# Side-chain replacements in a minibinder for curlin

The target is curlin from Pararhodobacter marinus.

Target sequence: MIAFPKAALLAAALAMPASLPLASPAEASGGISINIAPSNAREARLLRLGLAAYALHQDIETNGHVTQQGAHNAAGIAQGATDQAIIHQDGTGHTGTVSQTGGHNAYGLFQFGQNTTSHVSQTGGQTGLTVQFGW

Starting binder: DKFRVDIVYEEDDDGNYPPIYIYYDDEPLVQATIKSDDDIRIEVETDDDGNLIIFIYDDDKLIVILYFKKDKSLYIYYKDKPLYFFLN

Co-folded model of the target and the binder:
Amino acid sequence: MIAFPKAALLAAALAMPASLPLASPAEASGGISINIAPSNAREARLLRLGLAAYALHQDIETNGHVTQQGAHNAAGIAQGATDQAIIHQDGTGHTGTVSQTGGHNAYGLFQFGQNTTSHVSQTGGQTGLTVQFGW
Amino acid sequence: DKFRVDIVYEEDDDGNYPPIYIYYDDEPLVQATIKSDDDIRIEVETDDDGNLIIFIYDDDKLIVILYFKKDKSLYIYYKDKPLYFFLN
């Protein structure tokens, strides 16, 4: 299950993008992608429930949703009626896509910092989660 | 009831590092990939409570901390700003 931190920690993650010093140091450019894929059907159901709970908590009413905070962020979702996709981009220059075929897929893509890129493809009955940080 | 981290410290010709695999009780938990124009250094520690801490440095600058708690919570610190995820 994906849960957000206590209000103070969540406020630091969600409510303070303008106070986050995007000191883009001239010295480095890189990124990390953290990928969570369930090992079995139980974990897949728990991850799917976690994404649904996240959507409810964020008052998301559609099965595909893109939230963009910052500048030069690009996202796209291609999905069917039984698929769920959430893309969240916070920062600058992110590109993220989720393409779902075969039905009954769920994915969460969360991108932070600068210049992350992810293209997710699911082919039926799959669940997953990617969190990226770019610097 | 403990974490295992599989890390291979060889970057490929394109500046990509092999994936980092993190397991709890031999079950897959997280796969992480890193790419950087500079040298990446990874330090792995376990605290007194058995939680896993991974420090990621880019050109000797601390960029990301991954904090895996034994309850399978994940805290990610990026530029001193915590994000929290519950993994299971």
């Amino acid at each position: 299950m994906i849960a957000f931190p206590k209000a103070a920690l969540l406020a630091a993650a969600l409510a303070m993008p303008a106070s986050l010093p995007l000191a883009s140091p001239a010295e480095a450019s890189g990124g990390i992608s953290i990928n969570i894929a369930p090992s079995n059907a139980r974990e897949a159901r728990l991850l799917r429930l976690g994404l649904a709970a996240y959507a409810l908590h964020q008052d998301i009413e559609t099965n595909g949703h893109v939230t963009q905070q910052g500048a030069h962020n690009a996202a796209g979702i291609a999905q069917g009626a039984t698929d769920q996709a959430i893309i969240h981009q916070d920062g600058t220059g992110h590109t993220g896509t989720v393409s779902q075929t075969g039905g009954h897929n769920a994915y969460g893509l969360f991108q932070f910092g600068q210049n992350t890129t992810s293209h997710v493809s699911q082919t039926g009955g799959q669940t997953g989660l990617t969190v990226q940080f770019g610097w | 009831d403990k974490f295992r981290v599989d890390i291979v410290y060889e970057e490929d010709d394109d500046g990509n590092y092999p994936p980092i695999y993190i397991y709890y009780d031999d079950e897959p938990l997280v796969q992480a990939t890193i790419k950087s124009d500079d040298d990446i250094r990874i330090e792995v520690e376990t605290d007194d409570d058995g939680n896993l801490i991974i420090f990621i440095y880019d050109d000797d600058k601390l960029i990301v901390i991954l904090y895996f708690k034994k309850d399978k919570s994940l805290y990610i610190y990026y530029k001193d700003k915590p994000l929290y995820f519950f993994l299971n």

All structures and outcomes here come from computed predictions, with no affinity measured.

## p.Ile40Lys

Q: The binder's Ile40 sits in strand 4, with no steady target contact. What does lysine do there?

A: This variant is strongly disfavored by the calculation, and the starting design remains the baseline. No reliable bound arrangement emerges. Isoleucine may support the binder's own fold in a way that a charged side chain cannot.

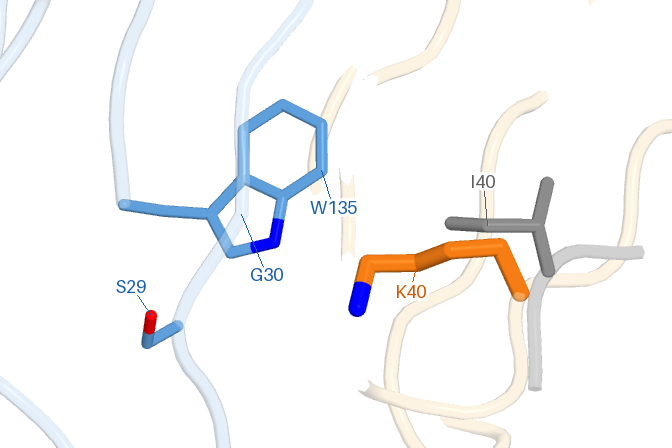
p.Ile40Lys overlaid on the earlier pose near target Ser29, Gly30 and Trp135, with the old side chain gray, the new one orange and target residues blue. Each close-up shows one of several predicted models, with close polar atoms joined by dashes; some don't hold up in repeat predictions, and the text doesn't count them.

## p.Lys35Trp

Q: In binder strand 3, Lys35 makes a backbone hydrogen bond with target Gly31. How does tryptophan compare?

A: The calculation favors it, and it joins the baseline. Trp35 keeps the bond and rests against target Ser29 and Gly30. The pose shifts, and binder Leu83 loses target Phe112. Glycine leaves the backbone exposed, which plausibly suits a broad, flat ring.

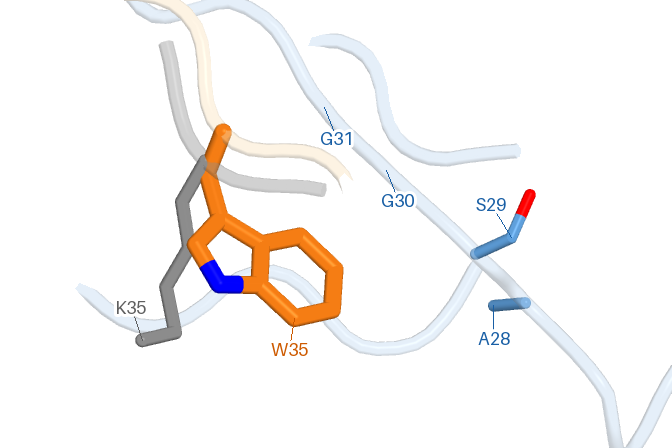
p.Lys35Trp beside target Ala28, Ser29, Gly30 and Gly31.

## p.Lys70Leu

Q: Binder Lys70 lies in a loop and has no lasting contact with curlin. Does leucine change anything?

A: The replacement is favored by the calculation and carried forward, though Leu70 makes no steady contact either. Binder Val30 gains target Ile36, while binder Ser36, Val64 and Tyr78 lose interactions with target Ser29, Trp135 and Gly134, respectively. These changes offer no clear explanation.

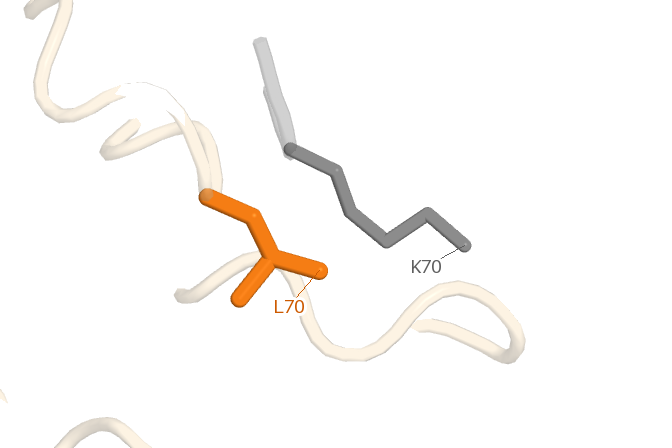
p.Lys70Leu, with no target residue near enough to draw.

## p.Ile34Leu and p.Ile76Thr

Q: Binder Ile34, in strand 3, leans on target Ile32, while Ile76, in strand 7, meets target Ile34 and Phe133. What if they become leucine and threonine?

A: The calculation is about indifferent, so the baseline stays. Leu34 still reaches target Ile32, but Thr76 retains only Phe133. In the shifted pose, binder Leu66 picks up target Ile34 and binder Val64 regains target Trp135, perhaps compensating for the smaller threonine.

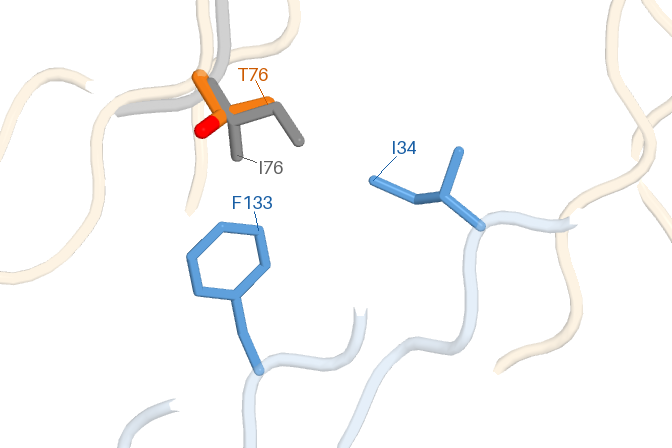
p.Ile76Thr near target Ile34 and Phe133, with the old binder overlaid on the new pose.

## p.Lys72Asn

Q: Lys72, in binder strand 7, only grazes target Glu43. How does uncharged asparagine fare?

A: It is neither favored nor disfavored, and the baseline keeps lysine. Asn72 has no steady target contact. The opposite charges were probably too loosely associated to matter much.

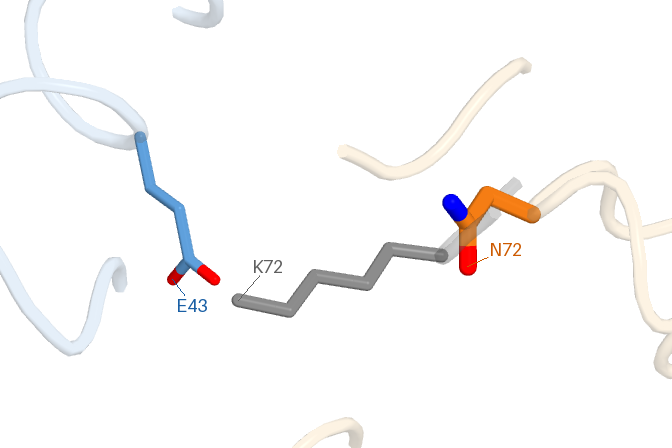
p.Lys72Asn near target Glu43.

## p.Lys79Glu

Q: The binder's loop residue Lys79 brushes target Trp135. What follows from reversing its charge with glutamate?

A: The prediction is much the same, and the variant is set aside. Glu79 makes no lasting contact, the pose moves, and binder Leu83 loses target Met16. This peripheral position seems to accept either charge.

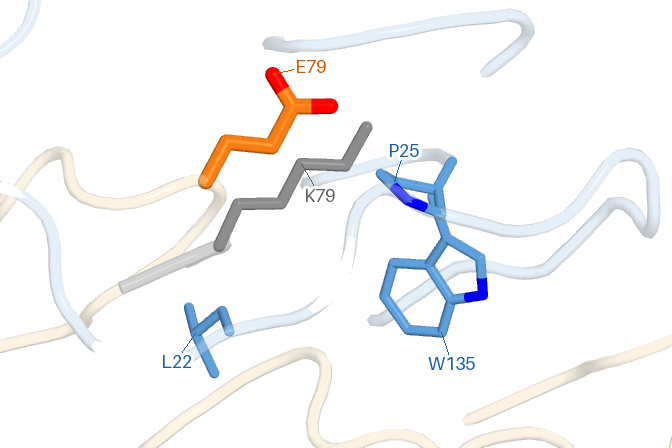
p.Lys79Glu near target Leu22, Pro25 and Trp135.

## p.Ala32Gly and p.Phe86Tyr

Q: Binder Ala32, in strand 3, lightly contacts target Ile32, Ser33 and Ile34, and Phe86, in strand 8, skims target Ala8. What do glycine and tyrosine bring?

A: Together they are heavily disfavored by the calculation and are dropped. Gly32 grazes target Ser33 and Ile34, and Tyr86 grazes target Pro5 and Leu9. Binder Gln31 loses a hydrogen bond to target Asn35, although binder Asp37 gains contact with target Ser29 and binder Lys61 forms a salt bridge with target Glu27. Flexible glycine may loosen the strand, but the two effects cannot be separated.

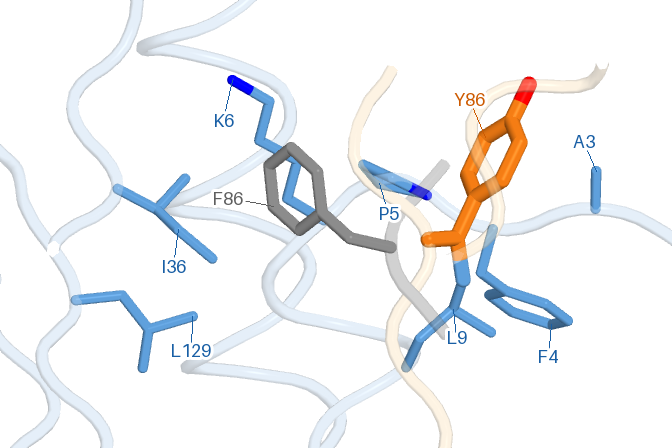
p.Phe86Tyr among target residues including Pro5, Leu9, Ile36 and Leu129.

## p.Ala32His and p.Phe85Val

Q: Binder Ala32 sits lightly against target residues 32 to 34, and Phe85, in strand 8, just reaches target Leu9. What happens with histidine and valine, respectively?

A: The calculation disfavors this pair by a wide margin, leaving the baseline unchanged. The complex cannot be placed with confidence. Histidine might crowd the interface, or valine might leave a gap where the ring was; either or both could be responsible.

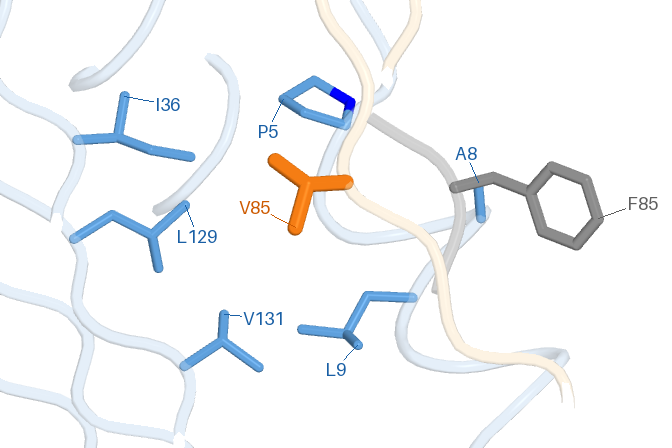
p.Phe85Val overlaid on the earlier pose, near target Pro5, Ala8, Leu9 and Val131.

## p.Leu83Met

Q: Leu83, in binder strand 8, nestles against target Met16 and Phe133. How does methionine do?

A: It comes out about level and is not adopted. As the pose shifts, Met83 meets target Phe112 instead, and binder Val64 recovers target Trp135. This looks like an even trade of hydrophobic contacts.

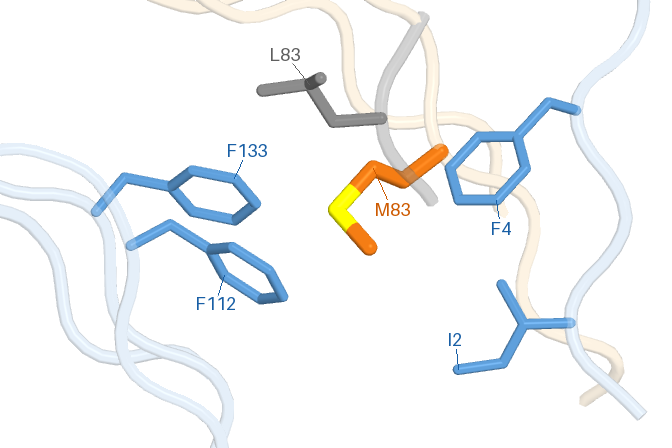
p.Leu83Met near target Ile2, Phe4, Phe112 and Phe133, with the old binder overlaid on the new pose.

## p.Leu29Arg

Q: Binder Leu29, in strand 3, has a glancing contact with target Ile36. What is the effect of arginine?

A: The variant is disfavored by the calculation, so leucine stays. Arg29 forms a salt bridge with target Glu43, but the pose changes and binder Val30 loses target Ile36. An exposed charge pair, competing with water, may not repay the lost hydrophobic packing.

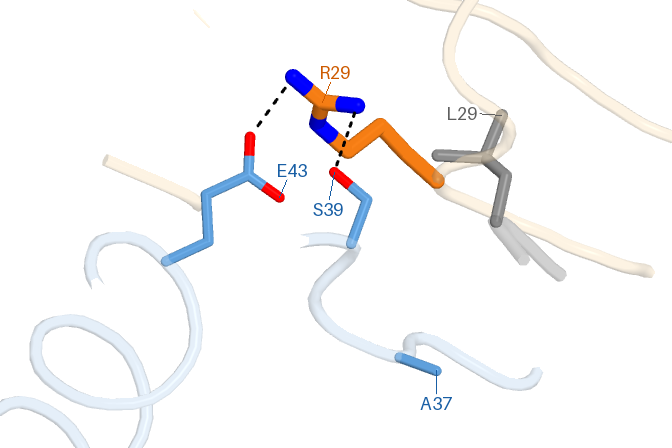
p.Leu29Arg near target Ala37, Ser39 and Glu43.

## p.Tyr84Glu

Q: In binder strand 8, Tyr84 skims target Ala8 and Ala12. What does a switch to glutamate do?

A: The calculation shows no real preference, and the baseline holds. Glu84 grazes only target Ala12, while a shift in pose brings binder Val64 onto target Trp135. The ring apparently contributes little here.

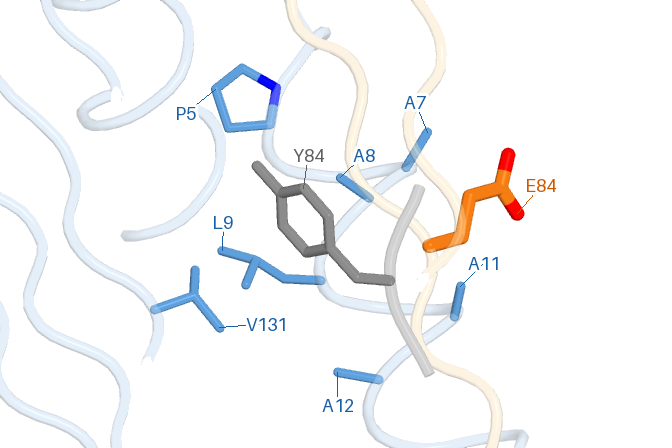
p.Tyr84Glu near target residues including Ala8, Leu9, Ala12 and Val131.

## p.Asp37Lys and p.Tyr78Phe

Q: The binder's loop residue Asp37 shares a backbone hydrogen bond with target Ser29. Tyr78, in strand 7, lies against target Phe133 and Trp135 and hydrogen-bonds to the backbone of target Gly134. How do lysine at 37 and phenylalanine at 78 fare?

A: The pair is favored by the calculation and enters the baseline. Lys37 preserves the backbone bond. Phe78 gives up the hydrogen bond but fits against target Gly113, Phe133, Gly134 and Trp135. The pose shifts, with binder Val64 gaining target Trp135 and binder Leu83 losing target Met16. A ring without a hydroxyl may settle better into this aromatic, glycine-lined patch, though neither replacement can be credited alone.

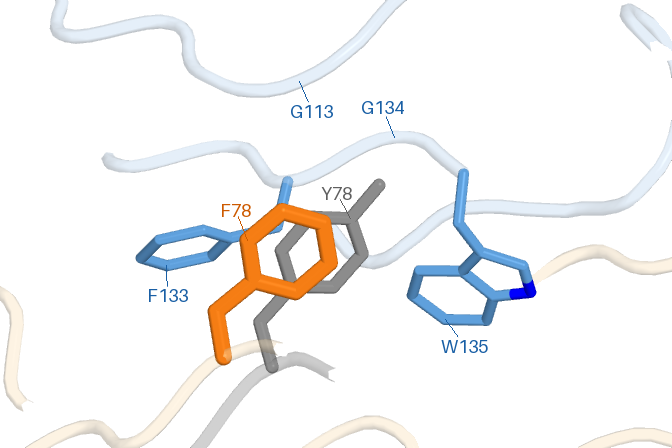
p.Tyr78Phe beside target Gly113, Phe133, Gly134 and Trp135.

## p.Ala32Tyr

Q: Binder Ala32 now rests against target Ile34. What if it alone changes, to tyrosine?

A: The calculation strongly disfavors tyrosine, and alanine is retained. Tyr32 reaches both Ile32 and Ile34 of the target, so extra contact is no guarantee of progress. The ring may be too bulky for the paired strands to sit comfortably. Crowding would also fit the histidine variant, while the glycine variant would need another explanation.

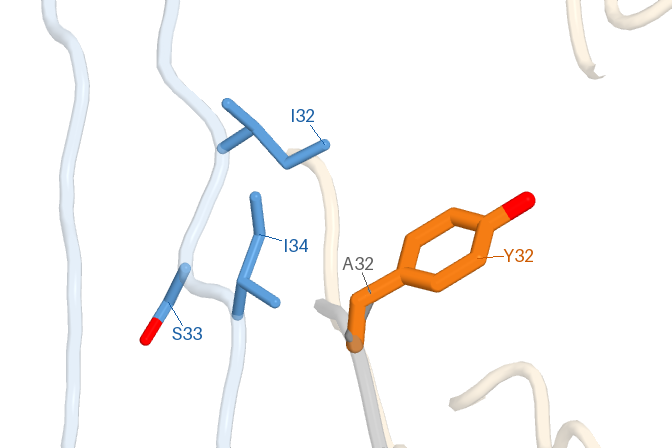
p.Ala32Tyr near target Ile32, Ser33 and Ile34, with the old binder overlaid on the new pose.

## p.Ile34Ser

Q: Binder Ile34 presses against target Ile32 from strand 3. How does serine compare?

A: It is sharply disfavored by the calculation and discarded. Ser34 still touches target Ile32, which binder Ile56 also reaches in the altered pose. A small polar side chain probably covers that hydrophobic residue poorly, consistent with leucine being tolerated earlier alongside p.Ile76Thr.

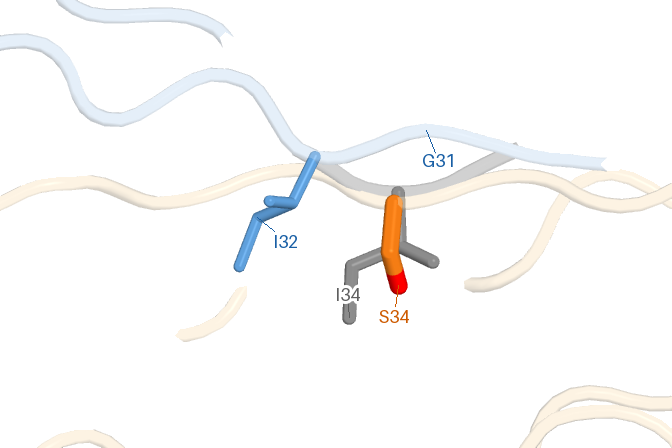
p.Ile34Ser near target Gly31 and Ile32, with the old binder overlaid on the new pose.

## p.Thr33Ile

Q: Thr33, in binder strand 3, pairs with target Ser33 through a backbone hydrogen bond. What does isoleucine change?

A: The result is essentially a tie, so threonine remains. Ile33 keeps the bond despite a shift in pose. The interaction belongs to the backbone, and both side chains are beta-branched and suit strands, which likely explains the tolerance.

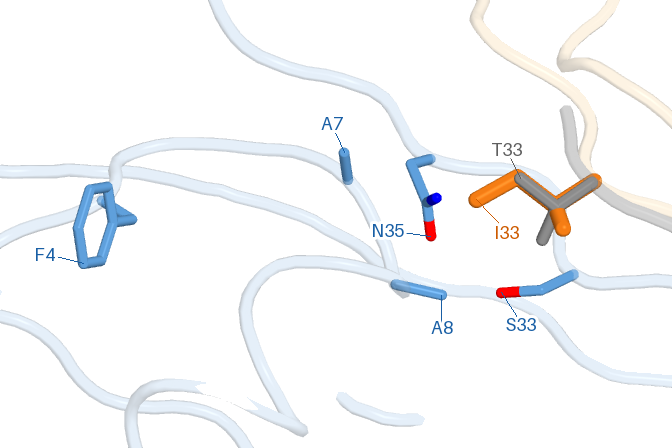
p.Thr33Ile near target Phe4, Ala7, Ala8, Ser33 and Asn35.

## p.Ile63Lys

Q: Binder Ile63, in strand 6, sits against target Trp135. What happens with lysine?

A: Neither residue is clearly favored, and the baseline stands. Lys63 still contacts target Trp135, perhaps through the hydrocarbon part of its side chain. The pose adjusts, adding contacts from binder Ala32 to target Ile32 and from binder Trp35 to target Ser33.

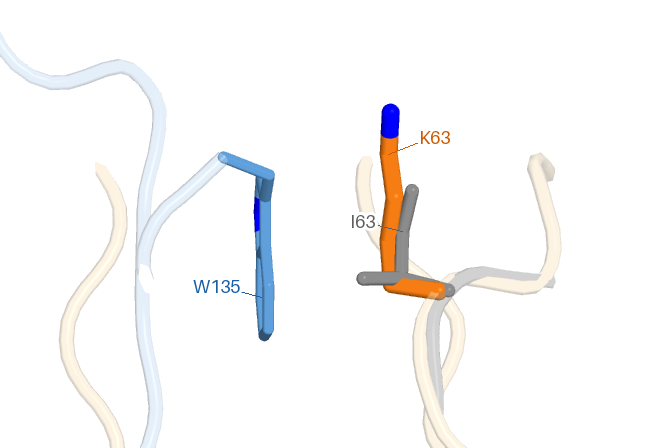
p.Ile63Lys beside target Trp135, with the old binder overlaid on the new pose.

## The final design

The best design combines p.Lys35Trp, p.Asp37Lys, p.Lys70Leu and p.Tyr78Phe. The calculation strongly favors it over the start and predicts its interface with confidence.

Final binder: DKFRVDIVYEEDDDGNYPPIYIYYDDEPLVQATIWSKDDIRIEVETDDDGNLIIFIYDDDKLIVILYFKLDKSLYIYFKDKPLYFFLN

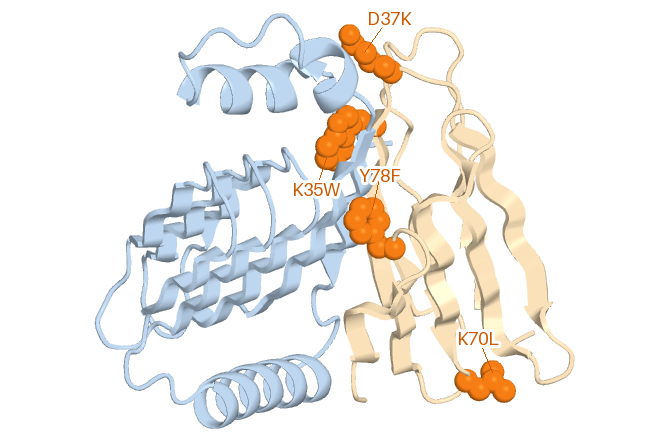
The final complex, with the target pale blue, the binder pale orange and side chains that differ from the start as orange spheres.

## What curlin wants from a binder

The predictions favor a binder strand running alongside target residues 29 to 36, held by backbone hydrogen bonds from binder Gln31, Thr33, Trp35 and Lys37. Binder Val30, Ala32 and Ile34 meet target Ile36, Ile34 and Ile32, respectively. Position 32 does best with small alanine, position 34 with a sizable aliphatic side chain, and position 35 with a broad ring over the target's glycines.

A second patch centers on target Phe133 and Trp135. Binder Phe78 spans both, hydrophobic Ile76 and Leu83 meet Phe133, and Asp58, Ile63 and Val64 surround Trp135, with Asp58 hydrogen-bonding to it. Positions 63 and 83 allow some variety. Leucine at binder position 70 is also favored, for unclear reasons.

The predictions argue against a bulky ring at binder position 32, serine at 34, lysine at 40, and a salt bridge from position 29 that comes at the expense of hydrophobic packing.